# Fitting an antibody to barstar, substitution by substitution

A tryptophan on a loop, its broad ring followed in the chain by an aspartate and a glutamate, is the most distinctive residue of this site. It belongs to our target, barstar (barnase inhibitor) from Micromonospora, and the sequence used here may be one domain of the protein. The binder is an antibody Fv, made of heavy and light variable domains.

Target: MSASWVIDLDGDVDRATLGRLRAVLGLSEVGRLGDDWDELFGEVKRTIAGVSTNVGLWRDVDSRGWRLDIDLLAEPDDSDVQDLLAAVRAQVEAAGVQVASIASRR

Starting design: VH: QITLKESGPTLVKPTQTLTLTCTFSGFSLTKSYVLLSWIRQPPGKALEWLASISGSGNKDNNPSLKSRLTVTKDTSKNQVVLTMTNMDPVDTATYYCARGMLMFGRLRGFGVWGQGTLVTVSS VL: DIQMTQSPSSLSTSVGDRVTITCRASQGIIYMLAWYQQKPGKAPKLLIYAANILKSGVASRFSGSGSGTDFTFTISSLQPEDVATYFCQQYRSLPYTFGQGTKLEIK

Predicted complex (target, then binder):
Amino acid sequence: MSASWVIDLDGDVDRATLGRLRAVLGLSEVGRLGDDWDELFGEVKRTIAGVSTNVGLWRDVDSRGWRLDIDLLAEPDDSDVQDLLAAVRAQVEAAGVQVASIASRR
Amino acid sequence: QITLKESGPTLVKPTQTLTLTCTFSGFSLTKSYVLLSWIRQPPGKALEWLASISGSGNKDNNPSLKSRLTVTKDTSKNQVVLTMTNMDPVDTATYYCARGMLMFGRLRGFGVWGQGTLVTVSS
Amino acid sequence: DIQMTQSPSSLSTSVGDRVTITCRASQGIIYMLAWYQQKPGKAPKLLIYAANILKSGVASRFSGSGSGTDFTFTISSLQPEDVATYFCQQYRSLPYTFGQGTKLEIK
């Protein structure tokens, strides 16, 4: 079973959107949009839908695409993973960001 | 654009100390999630990780070479320096510097590499 | 140290063919594996990290799979520019270790 998930975000993330993403996901305030070389823009260790996770918000330095990396800290069953992903999608959408794709590391 | 470039001697005699400098641009080595590493490749052989230094100053050396290796950084000059003592012909290799990114201390591969510099150890 | 063993050591095949390269870790590395492409006289280029995540800008014909100890790298349809040596790298534990590489050529 996969221990990790990647959520590709659609579109650019401006300052206001970054603030909303950090708030809904509980991310730390690291990285600055004005620093072209910054790639990590927030991280948190938290429980989402009953699943312990590490969540990171990344911007690729070359393509400038935005992603969430979600590492599962335990081996939840498939229904817990689906609840986790639904909760994260809902939080991302509440911040005004569309999800382009969701993929496991399998 | 992010670039890394290795510089230093191309010929070293056995027992001498090798000093290599990685000069980089397009980023600062100041954030804890940025890692700069030295990696070598003997001709026709696998890559071997030597040492790493992070933006926060944390260092790790390959334990098989730990007493021979020193890695330091000068953030004002955008440089990382590798010193390797007591060179031997088996240390002949192309030496690379490479940049990686960390999330919760875990590497996400080495996404940017220098061109490499061949160091030959011979009498 | 975690030893990485690749197979095959070399491979010659035709443009358009599917290419499969395997990498085995001597100890479990979960998903902490990267794949690199290296052309003669050039530095390595990162293609895949975390076993199956394409680095941004990498062609979609490249893919990776596996977890634990057994990993696979695939080129779905070989192109002429894919002639290179490919190798895996584990980053679960220090020292980081690399496979010996697979040299890919076109017939």

Residues are numbered sequentially along each chain, without a standard antibody scheme. All structures and binding effects here are computed, and it would take experiments to confirm them. Each trial changes the best design so far, called the template, and is compared with it.

## 1. What does light A50E do in CDR-L2?

Prediction: Light A50E scores about level with the template.

The substitution replaces a methyl group with a longer, negatively charged side chain. Neither version of the antibody can be placed reliably on barstar, so there are no contacts to interpret. Light Ala50 stays.

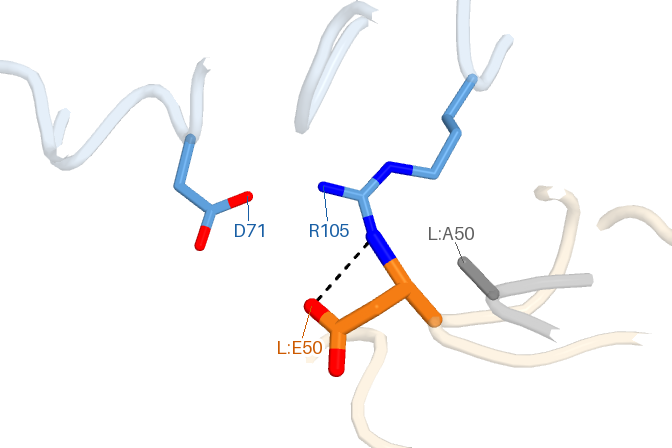
Light A50E near target Asp71 and Arg105, with the old side chain in gray, the new one in orange and the target's residues in blue. The close-ups each come from a single predicted structure, whose polar contacts are dashed; the text goes by what most predictions agree on, which may be fewer bonds.

## 2. What happens when heavy Y33F removes a hydroxyl?

Prediction: Heavy Y33F leaves the modelled interaction essentially unchanged.

Phenylalanine keeps the aromatic ring at this CDR-H1 position but cannot make tyrosine's side-chain hydrogen bonds. With the binding geometry uncertain both before and after, the tie says little about what the hydroxyl could do in a settled interface. The starting design remains the template.

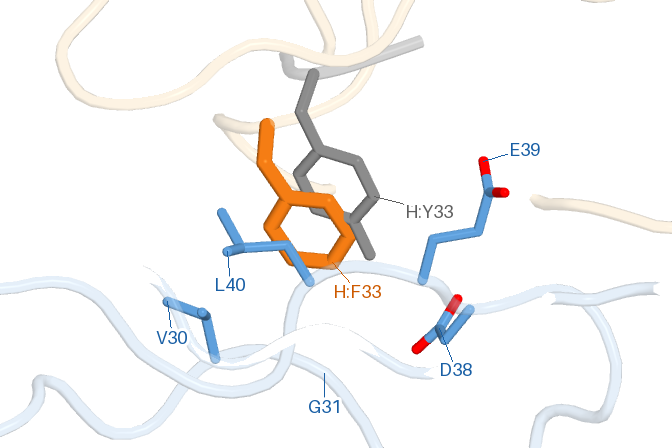
Heavy Y33F with target Val30, Asp38, Glu39 and Leu40.

## 3. How does the framework respond to light Y49N?

Prediction: Light Y49N is expected to reduce affinity.

A large aromatic residue just ahead of CDR-L2 becomes a small amide. The ring might help support the neighboring loops, but neither design has a dependable placement, and contacts cannot explain the decline. Light Tyr49 is kept.

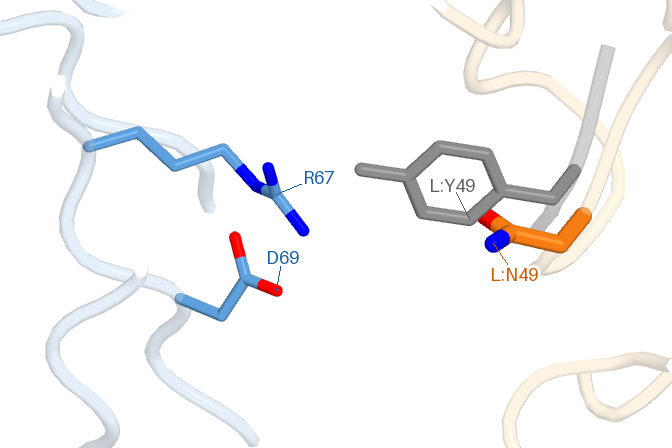
Light Y49N with target Arg67 and Asp69.

## 4. What does heavy S28P do in CDR-H1?

Prediction: With heavy S28P, the modelled interaction gets stronger.

The antibody now takes up a defined position, with heavy Pro28 resting against target Trp37, the loop tryptophan. Proline offers a nonpolar ring that suits the flat face of an indole, and it restricts the backbone more than serine does. Either property could account for the gain. This design becomes the template.

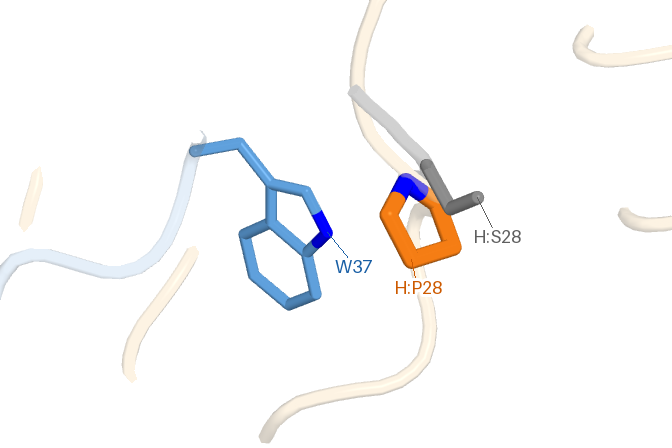
Heavy S28P beside target Trp37.

## 5. How do heavy K31M and light I53Y fare together?

Prediction: The pairing of heavy K31M and light I53Y scores far below the template.

Beforehand, heavy Lys31 in CDR-H1 lies against target Trp37, and light Ile53 in CDR-L2 touches target Val6. Afterward, the complex has no reliable arrangement. Methionine removes a positive charge near an acidic loop, while tyrosine puts a broad ring where a compact side chain met a strand. Either or both could be responsible, and neither is kept.

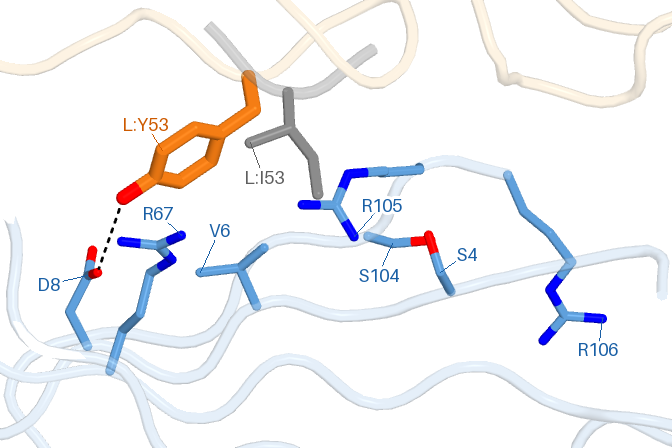
Light I53Y with target Ser4, Val6, Arg67 and Arg106.

## 6. What changes with light Y31F in CDR-L1?

Prediction: Expected affinity holds about steady with light Y31F.

Light Tyr31 contacts target Ala3 and Asp71, and phenylalanine retains only the contact with Asp71. This suggests that the hydroxyl and the touch on Ala3 contribute little. With no clear gain, the template keeps its tyrosine.

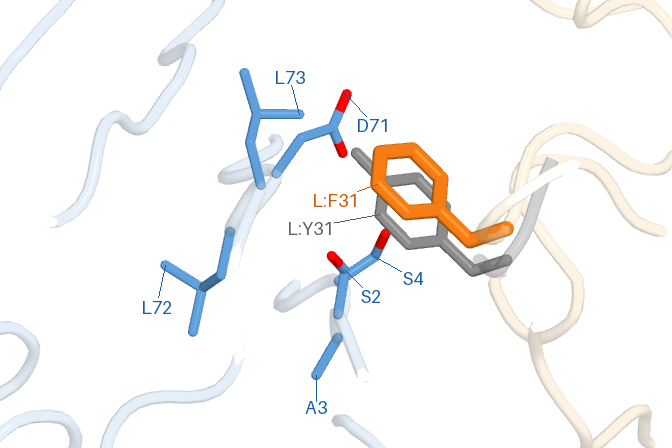
Light Y31F with target Ala3, Asp71 and their neighbors.

## 7. What is the effect of heavy Y33L?

Prediction: Heavy Y33L makes the modelled interaction much weaker.

In the template, heavy Tyr33 hydrogen-bonds to target Asp38 and leans on target Leu40, serving both the polar and the nonpolar parts of that loop. Leucine is shorter and has no hydroxyl, so it probably cannot do both jobs. The antibody loses its defined placement, and the substitution is dropped.

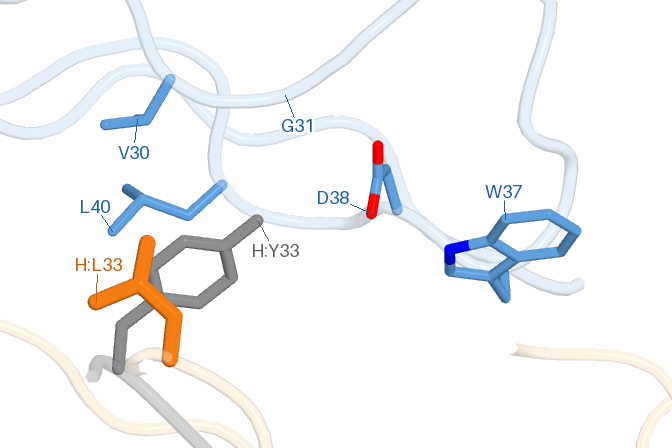
Heavy Y33L with target Val30, Trp37, Asp38 and Leu40.

## 8. What comes of combining heavy Y33H and R99Y?

Prediction: Heavy Y33H with R99Y is expected to reduce affinity sharply.

Both original residues engage the same target loop: heavy Tyr33 meets Asp38 and Leu40, while heavy Arg99 in CDR-H3 forms a salt bridge with Glu39. Histidine has less reach than tyrosine, and tyrosine cannot supply arginine's charge. The variant cannot be positioned with confidence, and the trial does not separate the two effects. The template stands.

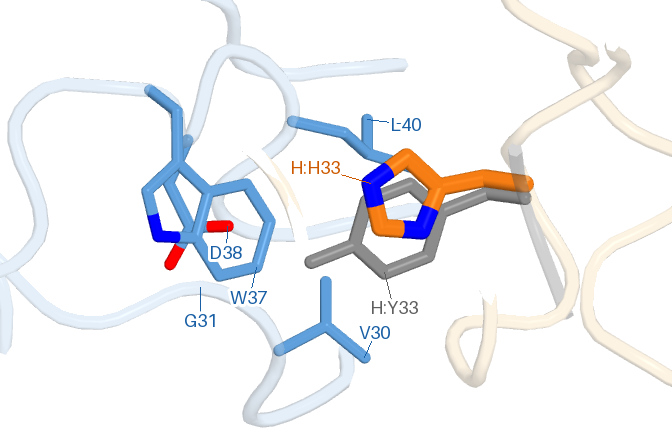
Heavy Y33H with target Val30, Trp37, Asp38 and Leu40.

## 9. How does CDR-H3 respond to heavy F104H and R106W?

Prediction: The modelled interaction weakens with heavy F104H and R106W.

Heavy Phe104 makes a backbone hydrogen bond to target Glu43 and covers a strand surface formed by target Glu43, Val44, Lys45 and Asn54. Heavy Arg106 only grazes target Asn54 and Leu73. After the substitutions, the binding geometry is uncertain. A more polar histidine may cover the strands less well, or the bulky tryptophan may be hard to accommodate. Neither goes forward.

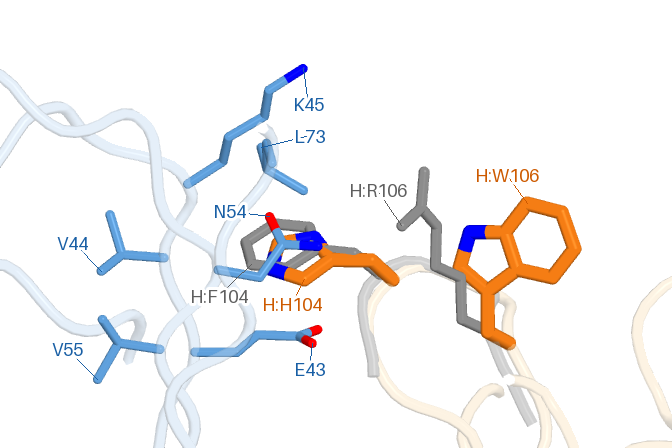
Heavy F104H and R106W with target Glu43, Val44, Lys45, Asn54 and Leu73.

## 10. What does heavy R99F do on its own?

Prediction: Heavy R99F scores far below the template.

Phenylalanine cannot replace the salt bridge from heavy Arg99 to target Glu39, and the antibody no longer settles in a clear position. This time the change is isolated, so position 99 itself matters. A need for positive charge opposite the acidic loop would fit both this result and the earlier variant containing R99Y. The arginine stays.

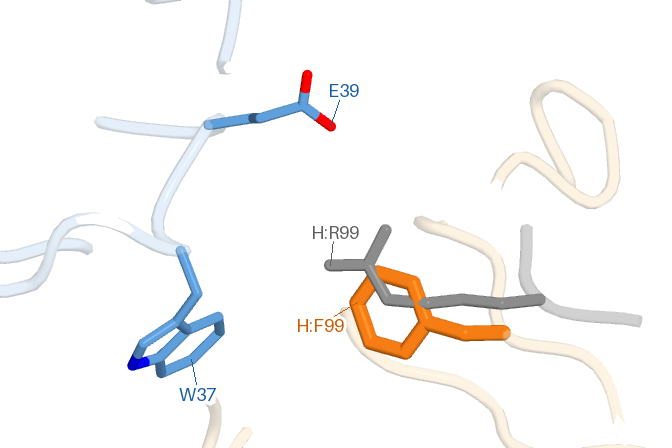
Heavy R99F with target Trp37 and Glu39.

## 11. What do heavy F104I and G111R do together?

Prediction: Heavy F104I with G111R is expected to enhance affinity.

Heavy Ile104 keeps the backbone hydrogen bond to target Glu43 and still lies against Glu43, Val44 and Asn54, giving up the contact with Lys45. Next door, heavy Met103 trades a contact with target Glu43 for one with Gly56.

Farther along CDR-H3, heavy Gly111 has no lasting contact, whereas Arg111 forms a salt bridge with target Glu39, though it also approaches the like charge of target Arg67. The gain could come from the new charge pair, the adjusted packing or both. Both substitutions enter the template.

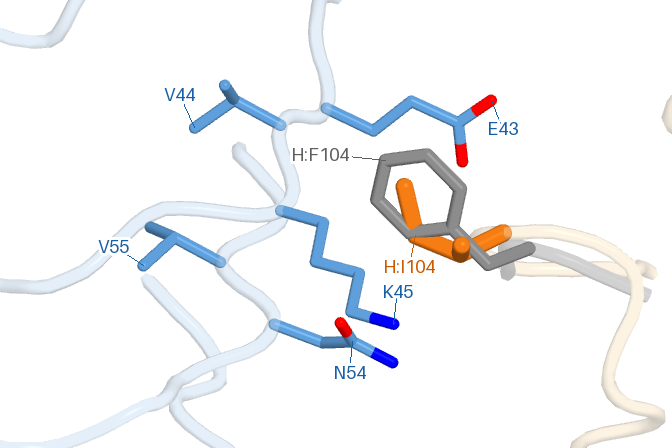
Heavy F104I with target Glu43, Val44, Lys45 and Asn54.

## 12. What follows from heavy M101L?

Prediction: Heavy M101L strengthens the modelled interaction.

Heavy Met101 in CDR-H3 sits against target Trp58. Leucine holds that contact and also touches target Glu39. Elsewhere, heavy Tyr33 gains a hydrogen bond to the backbone of Glu39, and heavy Met103 reaches target Asp69.

There are losses too: heavy Arg111 gives up its salt bridge with target Glu39, and light Ser56 parts from target Asp60. The branched, less flexible leucine may seat the heavy loops well enough to outweigh them. It is carried forward.

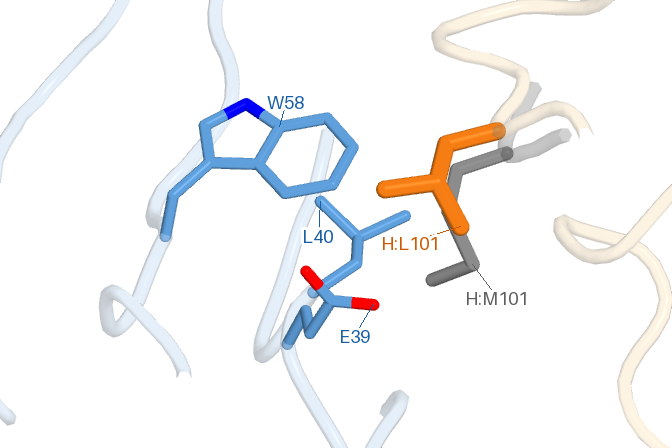
Heavy M101L with target Glu39, Leu40 and Trp58.

## 13. How does light I53R fare in CDR-L2?

Prediction: Light I53R scores above the template.

Light Ile53 contacts target Ser4 and Val6. Arginine preserves that packing, adds a hydrogen bond to Ser4, touches target Arg106 and forms a salt bridge with target Asp69. Its long hydrocarbon stem can stand in for isoleucine while its charged tip finds polar partners. Those additions appear to outweigh any repulsion from nearby target Arg67, and light Arg53 joins the template.

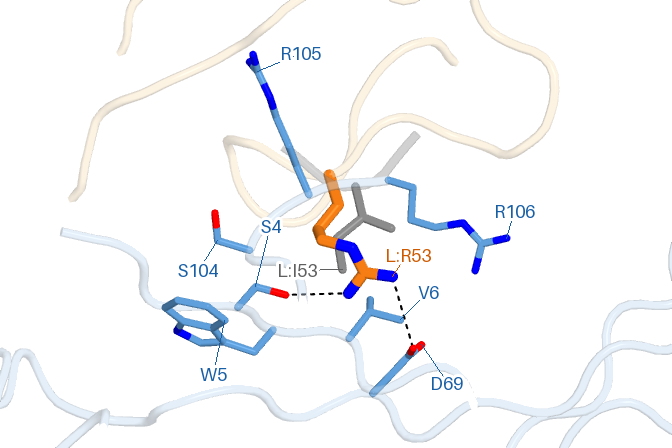
Light I53R with target Ser4, Val6, Asp69 and Arg106.

## 14. What does heavy D60Q do in CDR-H2?

Prediction: The modelled interaction is much the same with heavy D60Q.

Removing a negative charge might seem useful against an acidic site, but neither aspartate nor glutamine at heavy position 60 makes a persistent contact with barstar. The position is probably too far from the interface for this change to matter. The template is unchanged.

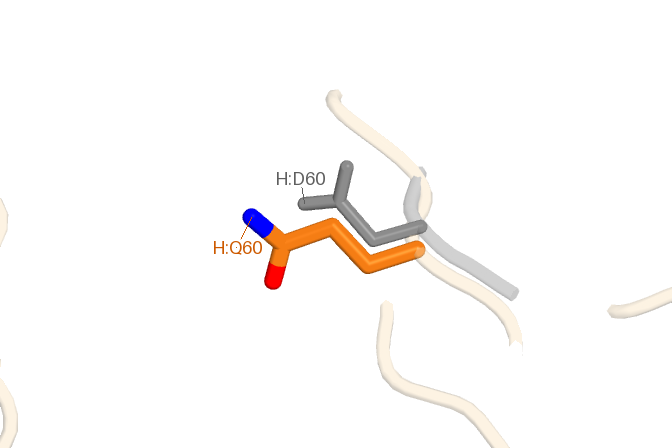
Heavy D60Q, with no target residue close enough to be drawn.

## 15. How does heavy Y33L behave in the current template?

Prediction: Heavy Y33L is again expected to reduce affinity greatly.

Heavy Tyr33 now nestles against target Val30, Leu40 and Trp58 while hydrogen-bonding to Asp38 and the backbone of Glu39. With leucine, the placement becomes uncertain once more. The intervening gains evidently cannot make up for the loss of a residue that combines broad packing with hydrogen bonding. Tyrosine stays.

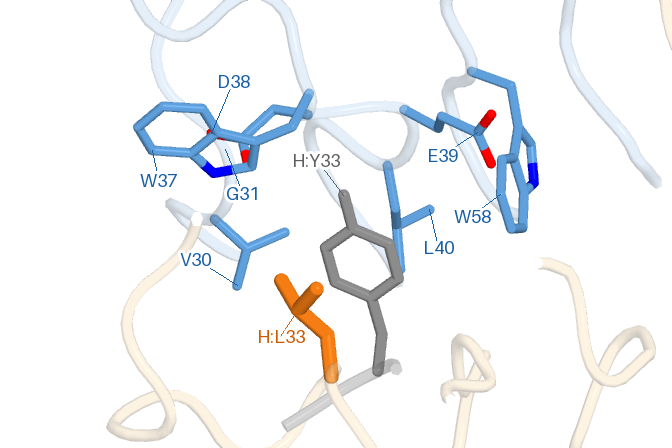
Heavy Y33L with target Val30, Asp38, Glu39, Leu40 and Trp58.

## The resulting design

The best design is the template from trial 13, carrying heavy S28P, M101L, F104I and G111R together with light I53R. It scores far above the starting design, and its interface is predicted with confidence.

Final design: VH: QITLKESGPTLVKPTQTLTLTCTFSGFPLTKSYVLLSWIRQPPGKALEWLASISGSGNKDNNPSLKSRLTVTKDTSKNQVVLTMTNMDPVDTATYYCARGLLMIGRLRGFRVWGQGTLVTVSS VL: DIQMTQSPSSLSTSVGDRVTITCRASQGIIYMLAWYQQKPGKAPKLLIYAANRLKSGVASRFSGSGSGTDFTFTISSLQPEDVATYFCQQYRSLPYTFGQGTKLEIK

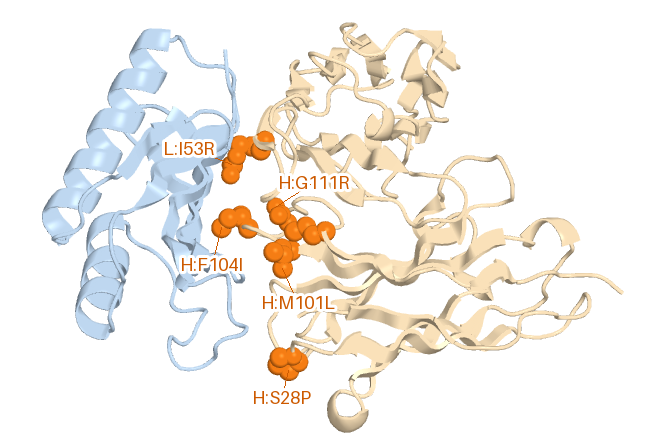
The whole final complex, with the target in pale blue, the binder in pale orange and the side chains that differ from the start as orange spheres.

## What this target wants from a binder

The predictions favor nonpolar contact with the target's tryptophans. Heavy Phe27, Pro28 and Lys31 gather around target Trp37, with proline preferred to serine at position 28. Target Trp58 is met by heavy Tyr33, Leu101, Met103 and Arg108, with leucine preferred to methionine at 101. Heavy Ile104 adds packing and a backbone hydrogen bond along the strand at target Glu43, although its benefit is never separated from that of heavy Arg111.

They also favor positive side chains that reach particular carboxylates. Heavy Lys31 pairs with target Asp38, heavy Arg99 with Glu39, heavy Arg108 with Asp69 and Asp71, and light Arg53 with Asp69. Single substitutions support the arginines at heavy 99 and light 53, while the other pairings rest mainly on the modelled structure.

The clearest changes to avoid are leucine in place of heavy Tyr33 and an uncharged aromatic in place of heavy Arg99. Asparagine at light 49 is also disfavored, for reasons the contacts do not reveal. Overall, the predictions favor a binder that covers the site's tryptophans, keeps a tyrosine against the acidic loop, and brings long, basic side chains to the surrounding aspartates and glutamate.